Designing a minibinder against a DUF2267 domain-containing protein from Actinomycetes

Target sequence: MDEREFYRTAAQRAGLSREEAADLSWATLQVLAARMSDGEARDLARALPDGLAEPVRAGRTRRQKRYGLIEVEQQVSERIGLTQQEVHEGIRAVLTTLRDIVPDQVFTEAMGQLPGEFRTLVEETA

Starting binder, 64 residues: SREKAIIRLEFLDIMFGKASGWFIEDIKKGDIEKAKESLESFKGSRERLLSYAEEVIEEAKKEQ

The predicted pose of the binder on its target:
């Protein structure tokens, strides 16, 4: 799945336009990369198509951030101009779509770096 | 605020560059069907960036 197919899938899942889903996907991946350890963000980026790896690389930091889902939603909302509710649904769609395209081990390790509320968000969809 | 406006402007600028890059890539590959699709995304990203830039100017005038 290339990055444009990713955006189309995420848009369908979130009830957003393709352009909104692209914005959301970029912002979500970038903000979450800063919440992961540098090594986990690197491993995630290596498993992604280049267009999706780019925001992950842009978000990597040696000073791992410690924010939860609410703070992630606020940061994404600020960047893309969507409501927090739309961002909430959008993050679920992005994570669900990410699960579809990366190896199970890569996804599991990435989610293990995040607070449990992120796993709950994805599992409620399934 | 000015800080939030800059964050959003920089983000829209990034997404504009991605959209133009998709179009250029599709043209390089000779994929006209994809190029038509990426051109629409490129137009949309331009409109969002310029429209928001105008909003930023109008908000700045209110604060003078």
């Amino acid at each position: 799945m290339d990055e444009r197919e990713f955006y189309r899938t995420a848009a369908q899942r979130a009830g957003l336009s393709r352009e909104e889903a692209a914005d959301l996907s970029w912002a979500t991946l970038q903000v979450l990369a800063a919440r992961m350890s540098d090594g986990e963000a690197r491993d995630l980026a290596r498993a992604l198509p280049d267009g999706l790896a780019e925001p992950v690389r842009a978000g990597r930091t040696r000073r791992q951030k410690r924010y939860g889902l609410i703070e992630v939603e606020q940061q994404v909302s600020e960047r893309i101009g969507l409501t927090q509710q739309e961002v909430h649904e959008g993050i679920r769609a992005v994570l669900t779509t990410l699960r579809d395209i990366v190896p199970d081990q890569v996804f599991t390790e990435a989610m293990g770096q995040l607070p449990g509320e992120f796993r709950t968000l994805v599992e409620e969809t399934a | 605020s000015r800080e939030k406006a800059i964050i959003r402007l920089e983000f829209l600028d990034i997404m504009f560059g991605k959209a133009s890059g998709w179009f250029i890539e599709d043209i390089k590959k000779g994929d006209i069907e994809k190029a038509k699709e990426s051109l629409e995304s490129f137009k949309g990203s331009r409109e969002r960036l310029l429209s928001y830039a105008e909003e930023v100017i109008e908000e700045a005038k209110k604060e003078q």

The site was almost entirely helical. It included a nonpolar patch formed by target Ala22, Trp26, Ala27 and Ile80, bordered by acidic Glu3, Glu19, Asp23 and Glu78 and basic Arg4, Arg18 and Arg79. The binder's first helix laid Phe11, Ile14 and Met15 on the patch and Trp22 against target Glu3, Arg4 and Tyr7, while its second helix supplied salt bridges through Glu37 and Arg48. All structures and binding effects here were computed, and none is an experimental finding.

Each candidate carried mutations in the binder and was compared with the parent sequence, meaning the best design up to that point.

The interaction made by the Phe11Glu candidate was predicted to keep the strength of the parent sequence. Phe11 had rested on target Asp23, Trp26, Ala27, Arg79 and Ile80. Glutamate still touched Trp26 and formed a salt bridge with Arg79, while binder Arg8 paired with target Asp23. The new charge pairs may have offset the lost packing. The mutation was not kept.

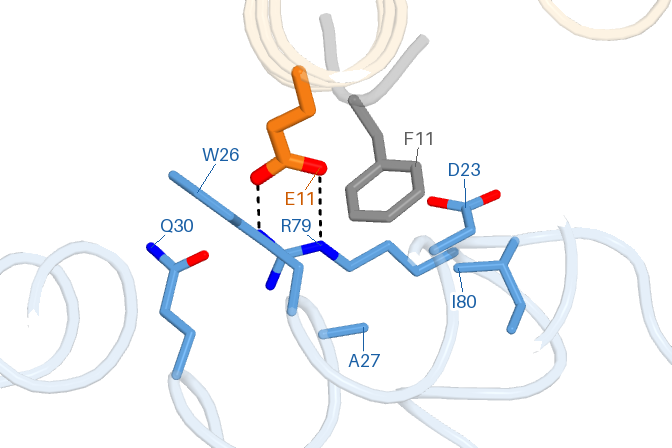
Phe11Glu near target Asp23, Trp26 and Arg79, with the old side chain gray, the new one orange and target residues blue. These views use one predicted model apiece and draw its polar contacts as dashes; some don't hold up in repeat predictions, and the text doesn't count them.

For the mutant Met15Ile + Asp26Gln, predicted binding was diminished, and the model could not place the binder reliably. Met15 had lain against target Ala22, Asp23 and Trp26, and binder Asp26 had paired with target Arg4. Branched isoleucine lacks methionine's reach and glutamine lacks aspartate's charge, so either could have been responsible. Both were dropped.

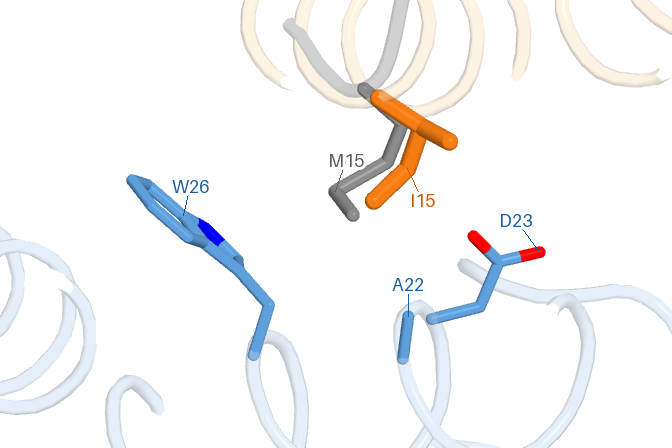
Met15Ile, overlaid on the earlier design's pose, near target Ala22, Asp23 and Trp26.

On the model's reading, Glu37Arg + Ser41Asp made little difference to binding. Position 37 gave up its salt bridge with target Arg18, and Asp41 took it over, though close to the like charge of target Glu19. The bridge had in effect moved one helical turn, and the parent sequence stayed.

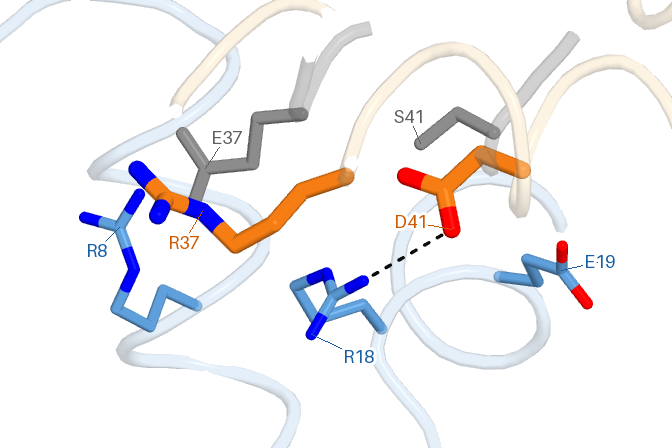
Ser41Asp and Glu37Arg near target Arg8, Arg18 and Glu19.

Following Arg8Lys + Phe11Trp + Asp26Gln + Ser45Lys, the binder was expected to bind far less tightly, and no dependable pose emerged. The set altered binder Arg8, which had hydrogen-bonded to the backbone of target Arg79, enlarged the ring on the nonpolar patch and again removed the charge facing target Arg4. The causes could not be separated, and the set was discarded.

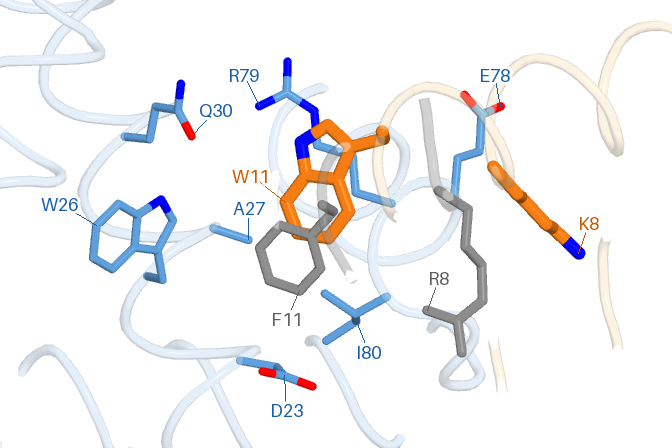
Phe11Trp and Arg8Lys near target Trp26, Glu78, Arg79 and Ile80.

With Ser38Ala + Arg46Lys, the modelled binder held the target about as firmly. Position 38 only grazed target Arg4 as either residue, and position 46 had no lasting contact. These were conservative changes at the margins, and neither was kept.

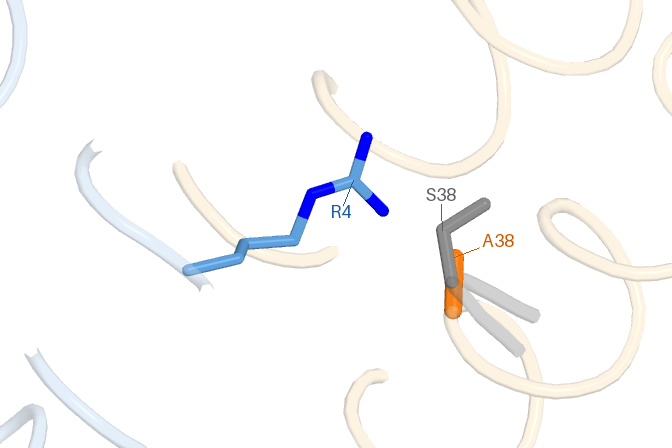
Ser38Ala near target Arg4.

Under Ala19Lys + Ser41Ile, predicted binding was better. Ala19 had made no regular contact, whereas lysine reached the acidic pair of target Glu19 and Asp23 and formed salt bridges. Ser41 had only brushed target Arg18 and Glu19, whereas isoleucine packed against them, as the carbon stems of long charged side chains allow. Either or both could have supplied the gain, which came even as binder Ile14 slipped off target Trp26. This candidate became the parent sequence.

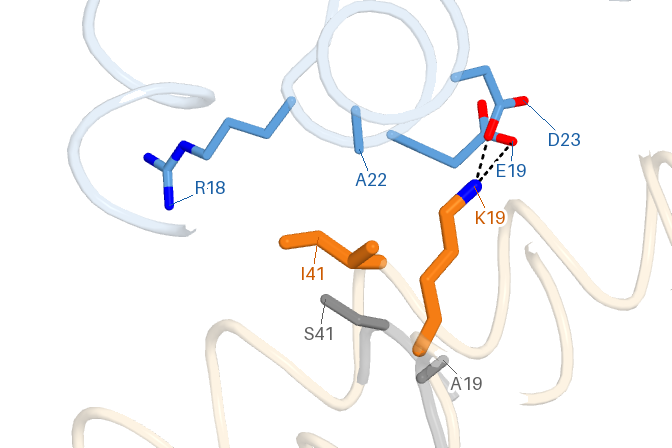
Ser41Ile and Ala19Lys near target Arg18, Glu19, Ala22 and Asp23.

The computed interaction of the Lys18Tyr candidate was about as strong as that of the parent sequence. Both residues leaned on target Trp26, and tyrosine replaced a salt bridge to target Glu54 with a hydrogen bond and packing. It was apparently an even trade, and lysine stayed.

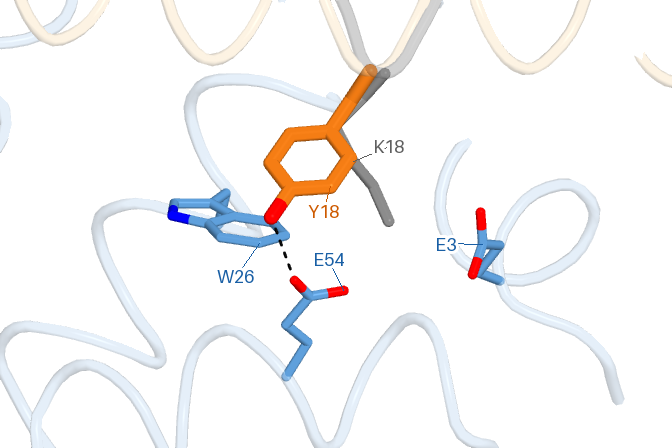
Lys18Tyr near target Glu3, Trp26 and Glu54.

The mutant Lys19Arg + Asp26Glu + Glu37Asp + Arg48His showed diminished binding in the prediction. Every change resembled the residue it replaced, but only Glu26 reproduced the old contact, with target Arg4. Arg19 kept target Asp23 and left Glu19 for Ala22. The shorter Asp37 retained its bridge to target Arg18 but lost target Arg8. His48 offered a hydrogen bond to target Glu19 where arginine had bridged to both Glu19 and Asp23. Thinner charge pairing was a plausible cause, and the set was dropped.

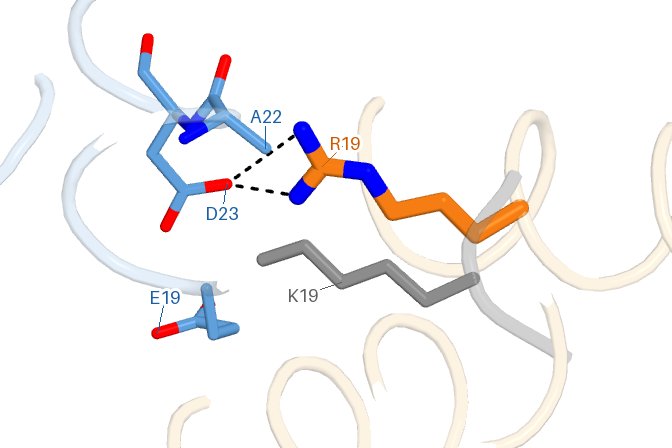
Lys19Arg near target Glu19, Ala22 and Asp23.

As modelled, Ile7Glu + Lys19Arg was a large loss for binding. Glu7 gained a salt bridge with target Arg79, which isoleucine had hardly reached. Arg19 kept target Asp23 but exchanged the bridge to Glu19 for a backbone hydrogen bond, and binder Met15 lost target Ala22. Arginine may suit the acidic pair less well than lysine, though it was not tested alone, and the contacts did not explain so large a drop. Neither mutation was kept.

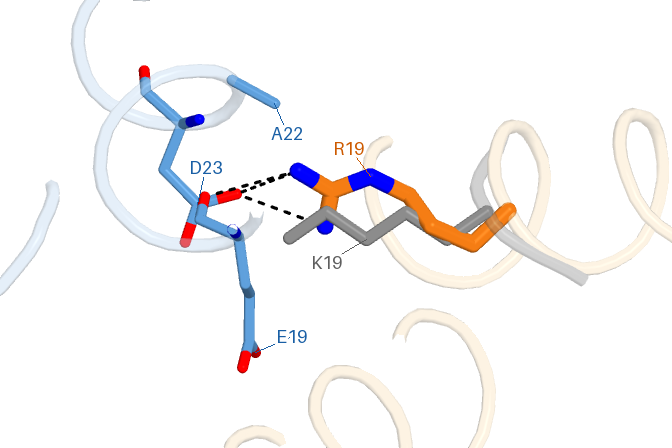
Lys19Arg near target Glu19, Ala22 and Asp23.

Following Phe11Asn + Leu12Asp + Asp26Val + Glu37Tyr, the binder was predicted to bind far less tightly, with no trustworthy placement. The set removed the ring from the nonpolar patch, added an acid where Leu12 had skirted target Asp23, and stripped the charges facing target Arg4, Arg8 and Arg18. Since glutamate had been tolerated at position 11, loss of the ring alone was an unlikely explanation. The parent sequence stayed.

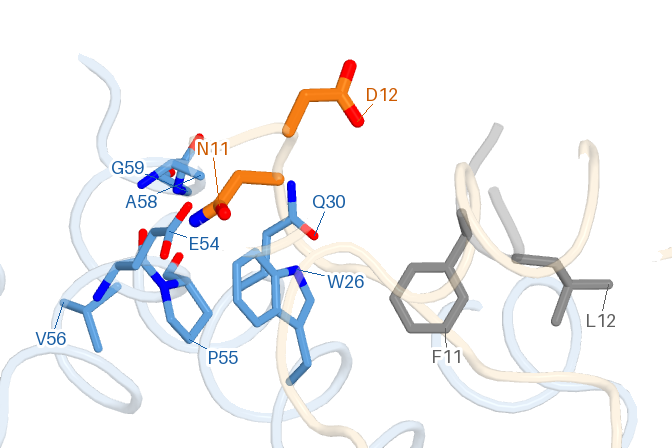
Phe11Asn and Leu12Asp, overlaid on the earlier design's pose, near target Trp26, Gln30 and Glu54.

With Gly44Ala, the binder was computed to hold the target more firmly. Glycine had scarcely met target Glu19, while the added methyl group packed against it. Neighboring binder Ser45 also settled onto Glu19, and binder Glu25 paired with target Arg4. Alanine probably filled a small gap, and it also favors a helix more than glycine does. This single mutation was carried into the parent sequence.

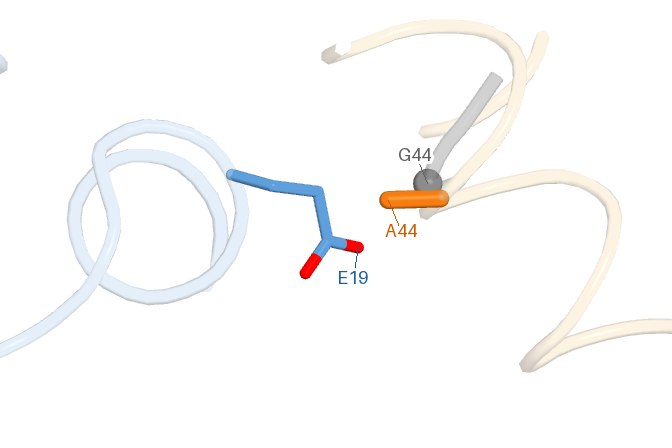
Gly44Ala near target Glu19.

Under Lys4Asp + Ile7Val + Ile41Tyr + Ala44Met, predicted binding was far worse. Asp4 put a negative charge beside target Glu78, where lysine had packed, and Val7 now touched that residue. Tyr41 made only glancing contacts in place of isoleucine's packing on target Arg18 and Glu19. Met44 still reached Glu19, but binder Ser45 no longer did. Repulsion and excess bulk were both plausible causes, and the set was discarded.

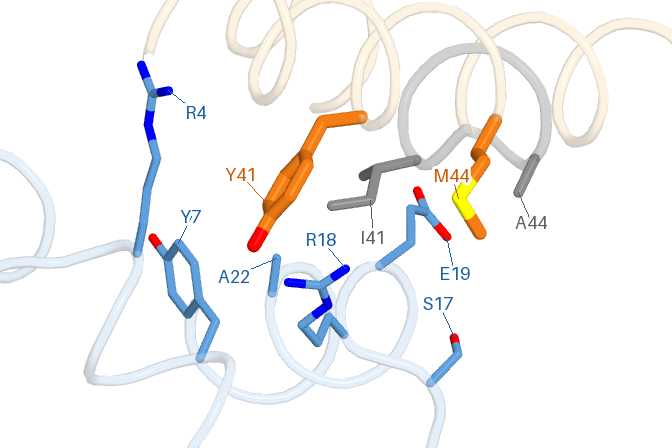
Ile41Tyr and Ala44Met near target Arg4, Tyr7, Arg18 and Glu19.

The interaction made by the Glu25Arg + Glu47Lys candidate roughly matched the parent sequence in predicted strength. Reversing the charge at position 25 switched its partner from target Arg4 to target Glu3, which in turn lost its bonds to binder Lys18 and Trp22. Position 47 stayed clear of the target. With both charges on offer nearby, either sign seemed acceptable at position 25. The candidate was not adopted.

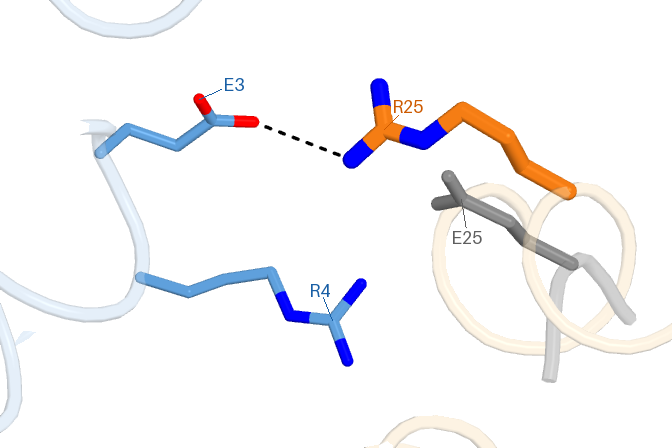
Glu25Arg near target Glu3 and Arg4.

In the mutant Ile6Val + Glu33Lys, modelled binding was preserved. Neither position engaged the target before or after, consistent with the lack of effect, and the parent sequence was unchanged.

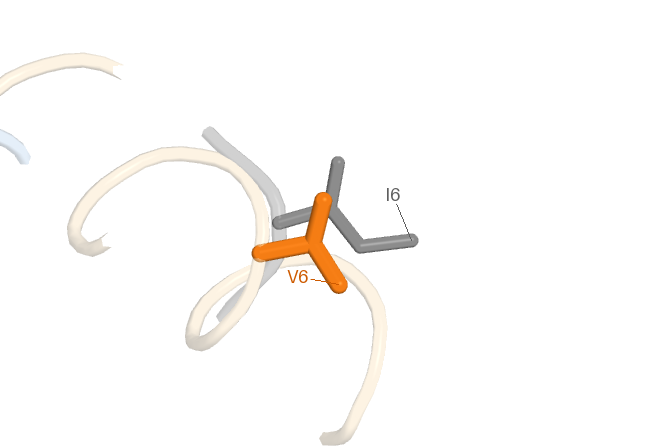
Ile6Val, with no target residue close enough to be drawn.

By the model's account, Phe11Leu was neutral for binding. Leucine covered target Asp23, Trp26, Ala27 and Ile80, and fell short of Arg79. A smaller nonpolar side chain apparently served the patch about as well as a ring, but phenylalanine was retained.

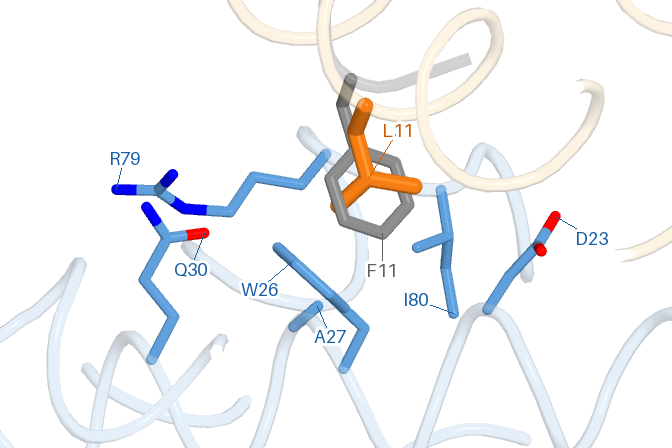
Phe11Leu near target Asp23, Trp26, Ala27, Arg79 and Ile80.

Following Ile14Phe + Lys34Ser, the binder was expected to bind more tightly. Ile14 had lost steady contact in the parent sequence, and the longer, aromatic phenylalanine restored packing on target Trp26. Ser34 only skimmed target Arg4, although removing a positive charge near it may have helped. The ring was the likelier contributor, but was not tested separately. Despite lost salt bridges from binder Lys18 to target Glu3 and binder Glu25 to target Arg4, both mutations were carried forward.

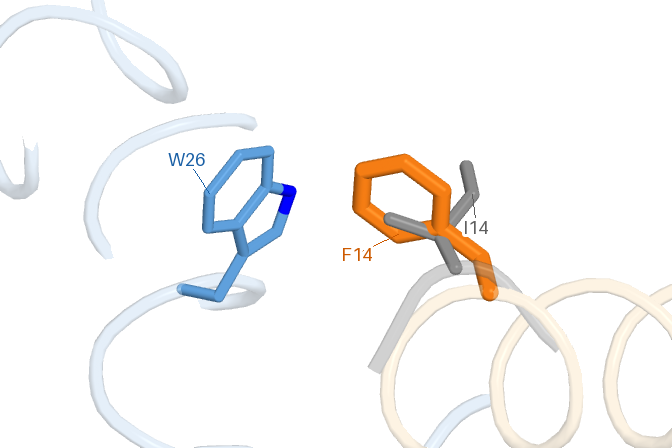
Ile14Phe near target Trp26.

With Ser38Ala, this time alone, the binder held the target just as firmly in the prediction. Both side chains sat at the fringe of target Arg4, suggesting that the hydroxyl contributed little. Serine stayed.

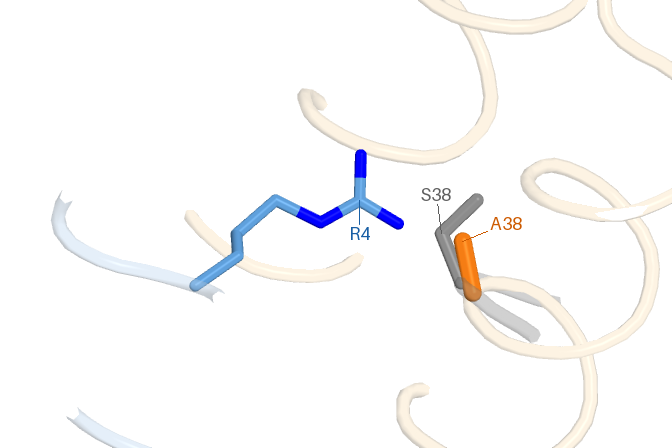
Ser38Ala near target Arg4.

Under Leu12Tyr + Glu37Ala, computed binding was far worse. Tyrosine gained packing and hydrogen bonds at target Asp23 and Ile80, but binder Arg48 lost its bond to the Ile80 backbone and binder Phe11 lost target Ala27. Ala37 gave up the salt bridges to target Arg8 and Arg18, this time with no acid at position 41 to stand in. Crowding, the missing charge or both may have outweighed the new contacts, and the pair was dropped.

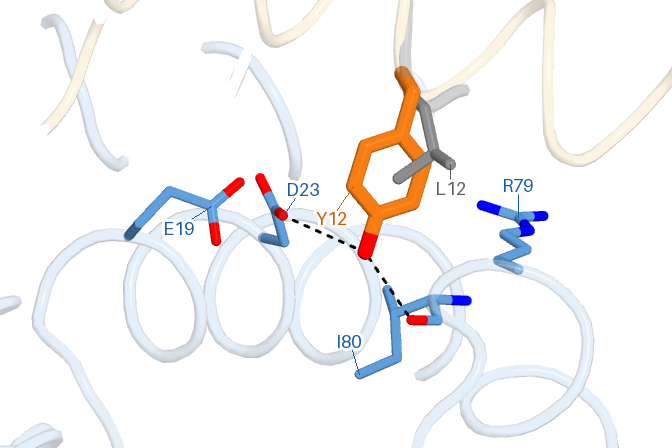
Leu12Tyr near target Glu19, Asp23, Arg79 and Ile80.

The interaction made by the Ile7Gln + Phe42Trp + Glu47Lys + Glu55Gln candidate was predicted to gain strength over the parent sequence. Gln7 stayed at the edge of target Arg79, and the other mutated positions made no sustained contact. Elsewhere, binder Arg8 gained packing on target Arg79 and binder Trp22 on target Ala22, while binder Lys18 lost its bridge to target Glu54. The contacts offered no clear explanation, and the effect may have been indirect. The whole set was kept.

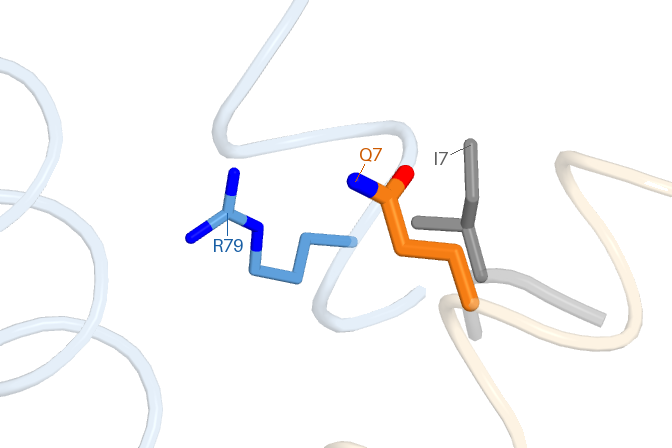
Ile7Gln near target Arg79.

That candidate was the best overall, with a confidently modelled interface and predicted binding far better than at the start. It carried Ile7Gln + Ile14Phe + Ala19Lys + Lys34Ser + Ser41Ile + Phe42Trp + Gly44Ala + Glu47Lys + Glu55Gln.

Final sequence: SREKAIQRLEFLDFMFGKKSGWFIEDIKKGDIESAKESLEIWKASRKRLLSYAEQVIEEAKKEQ

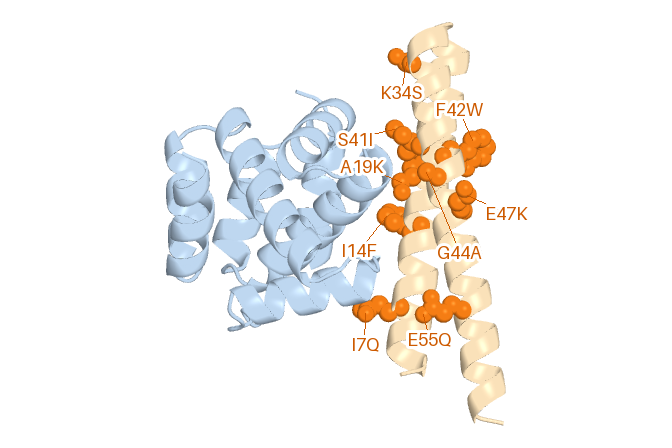
The whole final complex, with the target pale blue, the binder pale orange and side chains that differ from the start as orange spheres.

Overall, the predictions favored nonpolar cover around target Trp26 from binder Phe11, Phe14 and Met15, with Trp22 against target Arg4 and Tyr7. Position 11 also accepted leucine or glutamate. Around this patch they favored complementary charges: binder Lys19 and Arg48 for target Glu19 and Asp23, binder Lys4 for target Glu78, binder Asp26 for target Arg4, and an acid such as binder Glu37 for target Arg18. Binder Arg8 bonded to the target backbone at Glu78. On the second helix, modest nonpolar side chains fitted best, with Ile41 against target Arg18 and Glu19 and Ala44 against Glu19. Of the gains, only Gly44Ala was isolated.

The features to avoid all came from combined mutations, so each remained a suspicion. The predictions disfavored candidates with a neutral residue at binder position 26, no acid facing target Arg18, aspartate at position 4, arginine at position 19, or bulky replacements at positions 12, 41 and 44.